# Side-chain chemistry at a nanobody interface with a family I36 peptidase inhibitor

The site on this target, a peptidase inhibitor of family I36 from Nonomuraea, poses a mixed chemical problem. Its strands place acidic groups beside aromatic and aliphatic side chains, while a neighbouring loop carries positive charge. A binder must cover the nonpolar surface without leaving charged groups stripped of water and unpaired.

Target sequence: MMRTFLVTASALTLLLGLAPAAQAANPPFCKGVKPCFLGGDVGVTWVNAAASSSAQGRKVAARLLRNAKAVHRKYGAPEWIDINVLKKGACWRKYGGITRKPSRACLYEHVERKLS

Starting nanobody sequence: EVQLLESGGGEVQPGGSLRLSCAASGFAVGDYYMSWYRQAPGKQREWVSVILWSGTTAYAESVKGRFTISRDNAKNTLYLQMSSLRAEDTAVYYCAKKYWSDFRPGHYWGQGTLVTVKP

Numbering is sequential along each chain and follows no antibody scheme. All structures and outcomes are computed rather than measured, with binding judged by how a structure prediction model scores each variant's interface. Each round makes one change to the parent sequence, the best nanobody so far.

## Round 1: S35N

S35, in CDR1, hydrogen-bonds to target D41. With asparagine in its place, predicted binding is weaker. The variant cannot be placed reliably on the target, but the longer amide may not fit where a short hydroxyl meets the carboxylate.

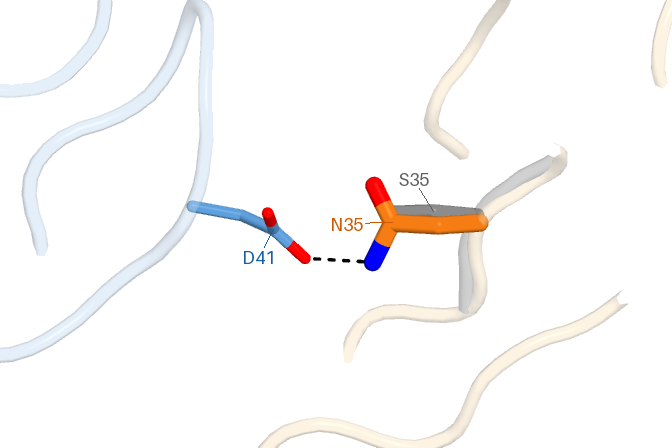
S35N beside target D41, with the old side chain in gray, the new one in orange and target residues in blue. Each close-up shows one of several predicted models, with close polar atoms joined by dashes; only those that persist from model to model count as bonds in the text.

## Round 2: Y33V

Y33, also in CDR1, lies against target V44 and W46 and hydrogen-bonds to target D82. The valine variant is inferior by the score. Its binding geometry is uncertain, though losing both ring and hydroxyl is a likely cause.

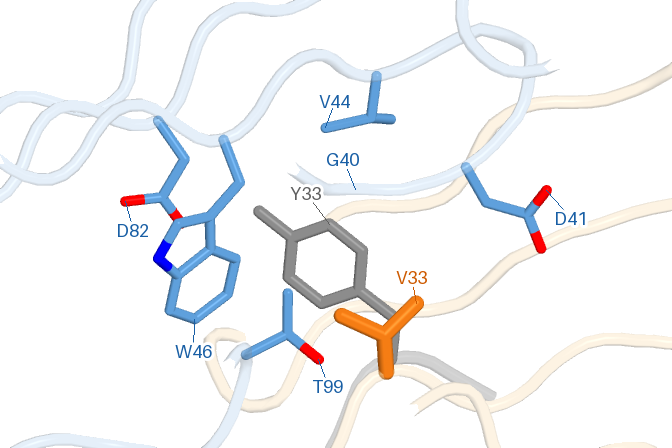
Y33V among target residues including V44, W46 and D82.

## Round 3: T57Y

Tyrosine replaces CDR2 residue T57, which only grazes target W80. Predicted binding weakens. No dependable model of the complex emerges, and so marginal an original contact does not explain the loss.

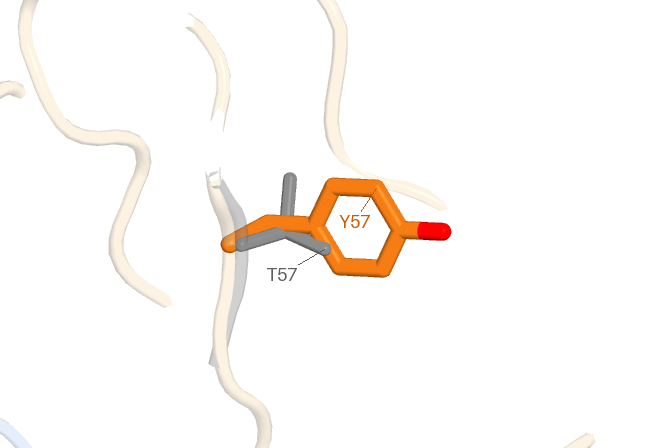
T57Y, with no target residue near enough to be drawn.

## Round 4: S35K

The serine that bonds to target D41 now becomes lysine. Predicted binding is far weaker, and the orientation of the nanobody is unresolved. Taken with asparagine, this suggests that size matters more here than a complementary charge.

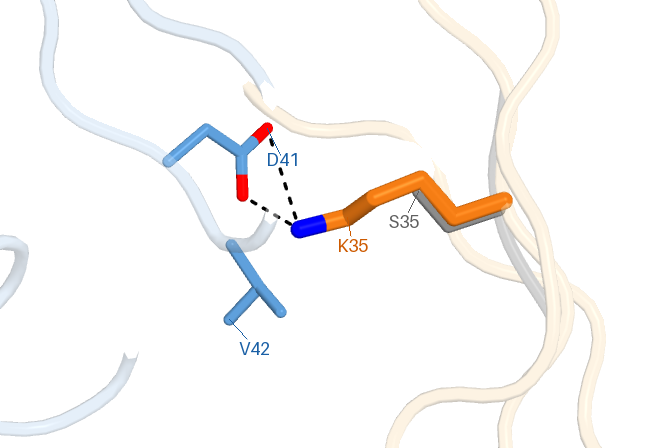
S35K with target D41 and V42.

## Round 5: G106S

G106, in CDR3, has no consistent contact with the target. Serine gives stronger predicted binding, and G106S enters the parent sequence.

The serine itself only brushes target L6, but the nanobody shifts. Its K98 forms a salt bridge with target D41, while its Y108 and W109 meet target T4 and F5, respectively. The benefit may therefore be indirect, with serine favoring a different loop conformation.

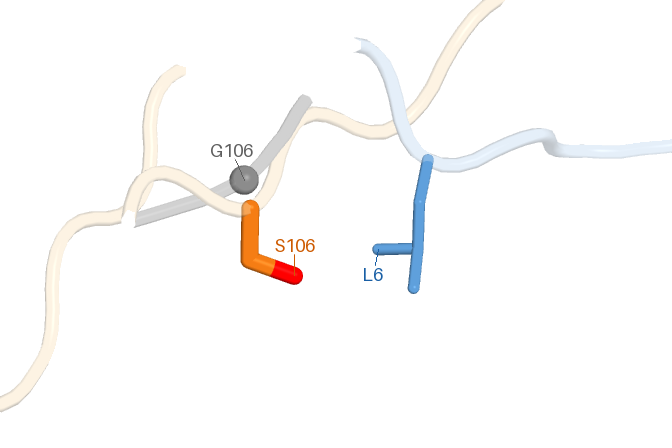
G106S with target L6.

## Round 6: S106W

Tryptophan replaces the new serine at the edge of target L6. The variant is inferior by the score, so serine stays. The indole finds no lasting partner on the target and probably adds bulk that the loop must accommodate for no return.

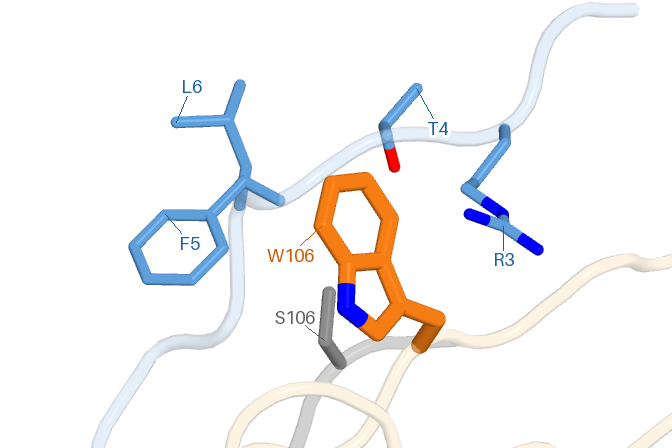
S106W with target R3, T4, F5 and L6.

## Round 7: F103P

F103, in CDR3, rests against target F37 and L38. Changing it to proline makes predicted binding far weaker.

Proline contacts target L14 instead. A backbone hydrogen bond to target T99 passes from binder W100 to K98, and W100 reaches target L38, but binder Y108 and W109 lose target T4 and F5. Proline's constrained backbone may force a less favorable path on the loop.

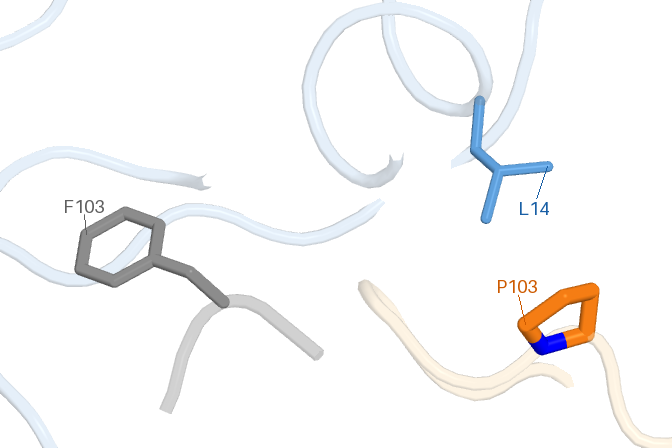
F103P with target L14, the old binder laid onto the new pose.

## Round 8: L52N

L52, in CDR2, sits against target V44 and D82. Predicted binding is weaker with asparagine.

The amide hydrogen-bonds to target D82 and E112, and binder F103 gains a backbone bond to target G97. However, position 52 no longer covers target V44, and binder W47 loses target G43. The new bonds apparently fail to repay the lost packing, perhaps because polar groups must shed water to form them.

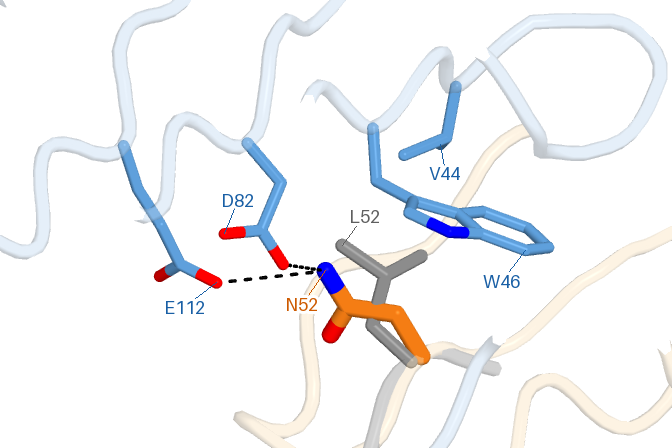
L52N with target V44, W46, D82 and E112.

## Round 9: Y33S

In the current parent sequence, Y33 touches target W46 and bonds to target D82. Serine is far inferior by the score and yields no trustworthy placement. A hydroxyl alone seems insufficient without the ring that extends its reach and supplies packing.

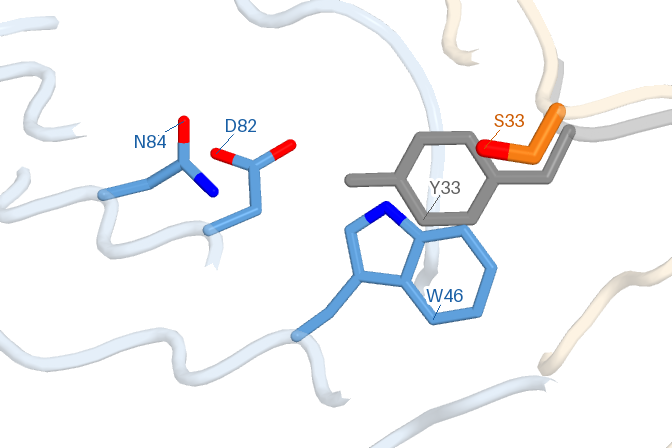
Y33S with target W46, D82 and N84.

## Round 10: Y32W

CDR1 residue Y32 leans on target R100. Tryptophan leaves predicted binding essentially unchanged, and tyrosine is retained. The indole touches both T99 and R100 of the target, suggesting that either aromatic ring serves against this loop.

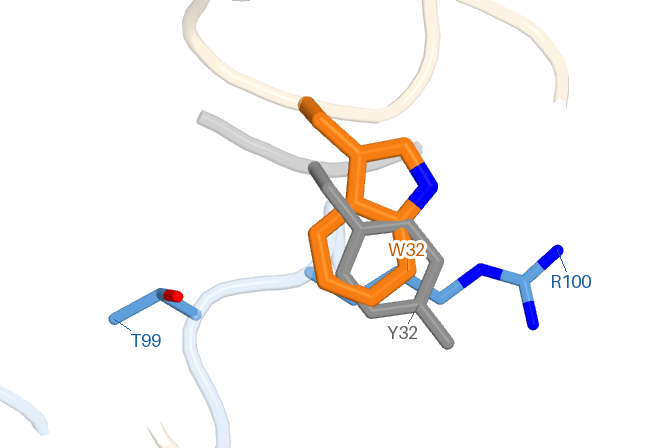
Y32W with target T99 and R100.

## Round 11: W53L

Leucine replaces CDR2 residue W53, which spans target K101, P102 and H110. Predicted binding becomes far weaker.

Leucine keeps target K101 and touches target W46, but loses the proline and histidine, while neighbouring contacts rearrange around target D82. The broad, flat indole probably covers a surface that a smaller branched chain cannot.

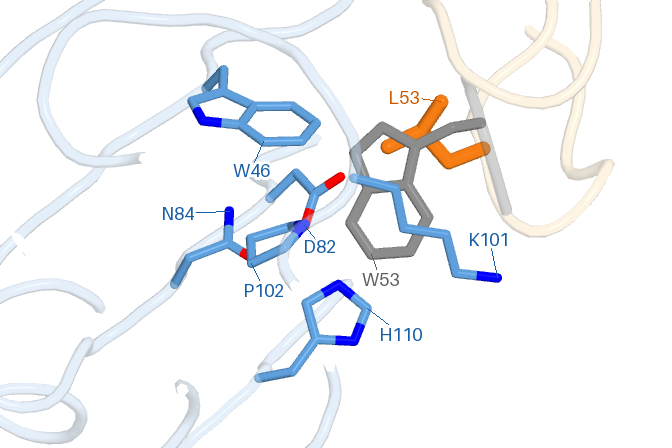
W53L among target residues including W46, K101, P102 and H110.

## Round 12: Y33W

Y33, the partner of target W46 and D82, now becomes tryptophan. The result is inferior by the score.

The indole contacts target G40, V44, T45, W46 and D82, but the hydrogen bond to that aspartate disappears. Binder W47 and L52 lose target G43 and D82, respectively, although binder F103 gains a backbone bond to target G97. Together, the changes at position 33 suggest a need for both tyrosine's ring and its hydroxyl.

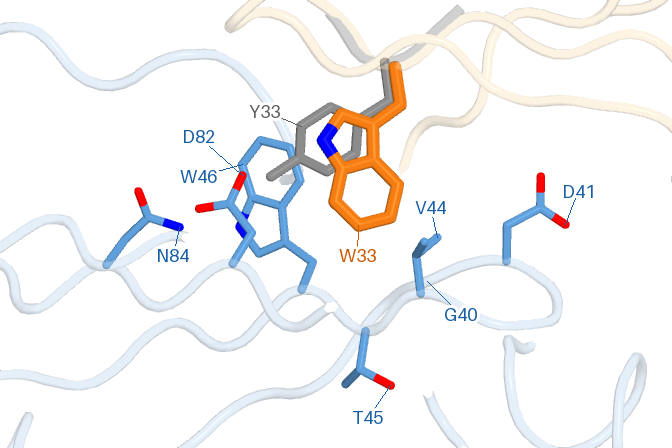
Y33W among target residues including G40, V44, T45, W46 and D82.

## Round 13: Y108A

CDR3 residue Y108 lies against target T4. With alanine there, predicted binding is stronger, and Y108A joins G106S in the parent sequence.

Alanine makes no persistent contact, and binder W109 leaves target F5 as the complex readjusts. In exchange, binder Y99 meets target T99, and the backbone of binder F103 bonds to that of target G97. Releasing the target's N-terminal segment may let CDR3 settle against this loop instead.

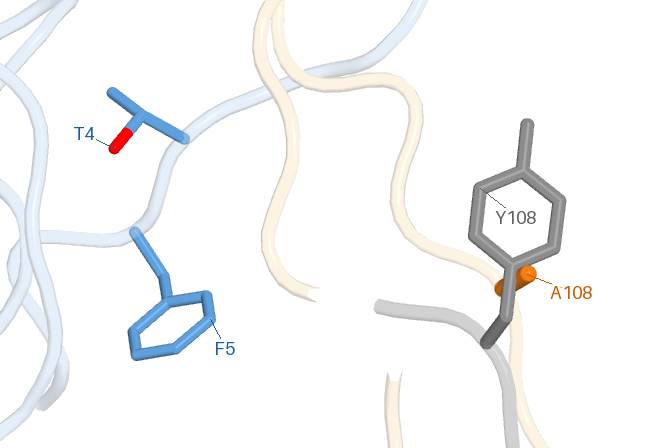
Y108A with target T4 and F5.

## Round 14: L52A

L52 now contacts target V44 and E112. Shortening it to alanine weakens predicted binding. Alanine scarcely reaches target E112, and although binder A58 gains target G43, binder W47 loses a hydrogen bond to target D41. As with asparagine, uncovering target V44 is a plausible cost.

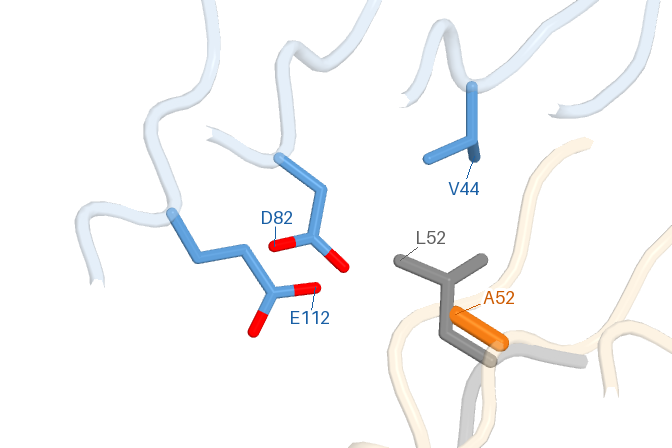
L52A with target V44, D82 and E112.

## Round 15: F103G

Glycine replaces F103, which now touches target F37, W92, G96 and G97 and shares a backbone hydrogen bond with the last. The variant is far superior by the score, and F103G is carried forward.

Glycine only skims target F37, but the nanobody moves again. Its W100 gains a hydrogen bond to the backbone of target G40, and its D31 closes against target K101. Proline also removes the aromatic ring, with the opposite outcome in an earlier parent sequence, so glycine's backbone freedom may matter as well as its size.

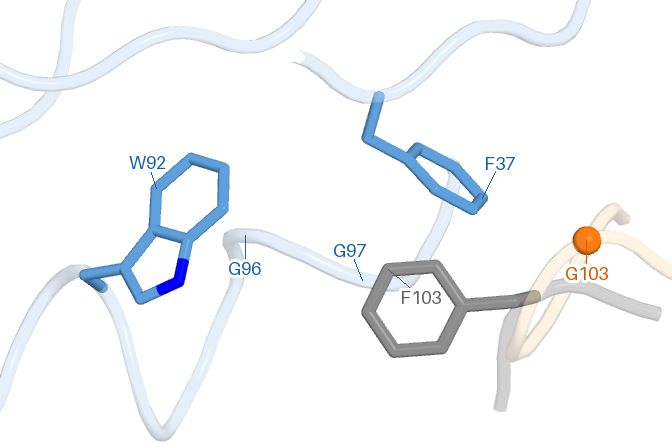
F103G with target F37, W92, G96 and G97.

## Round 16: L52A

The alanine change recurs in the parent sequence carrying F103G, where L52 contacts only target V44. This time predicted binding is far weaker. No reliable arrangement is available to inspect, but the result again points to a need for nonpolar bulk against that valine.

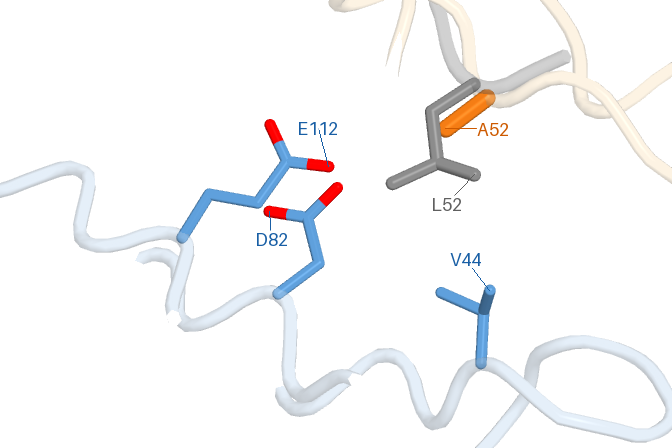
L52A alongside target V44, D82 and E112.

## Round 17: D102G

The backbone of CDR3 residue D102 hydrogen-bonds to that of target G97. With glycine, predicted binding is about the same, and aspartate stays. The bond persists, which suggests that the side chain contributes little.

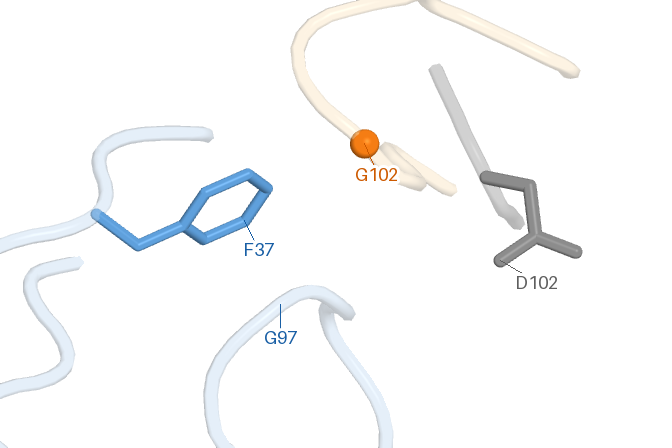
D102G with target F37 and G97.

## F103G/G106S/Y108A and the preferences of the site

The best design of the series carries F103G/G106S/Y108A, all in CDR3. Its predicted binding is far stronger than that of the starting nanobody, and its interface is modelled with confidence.

Final sequence: EVQLLESGGGEVQPGGSLRLSCAASGFAVGDYYMSWYRQAPGKQREWVSVILWSGTTAYAESVKGRFTISRDNAKNTLYLQMSSLRAEDTAVYYCAKKYWSDGRPSHAWGQGTLVTVKP

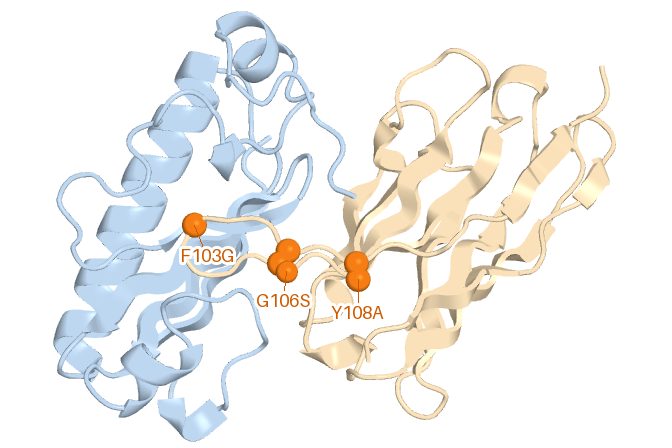
The final complex, with the target in pale blue, the binder in pale orange and side chains that differ from the start as orange spheres.

The predictions favor a binder that covers the target's nonpolar surface with tyrosine at 33, leucine at 52 and tryptophan at 53, the tyrosine also bonding to target D82. They favor a small hydroxyl at 35, which joins binder Y37, W47 and K98 around target D41. Either tyrosine or tryptophan serves at 32. Other modelled contacts remain untested by any change: binder D31 and K64 pair with target R100 and E79, binder S54 and T56 bond to target E112, and binder W100 lies across target F37, G39 and T99.

Further along CDR3, the predictions favor small residues, namely glycine at 103, serine at 106 and alanine at 108, apparently because they let other residues engage the target. They disfavor proline at 103, tryptophan at 106, tyrosine at 57, longer side chains at 35, and trading nonpolar packing at 52 for hydrogen bonds.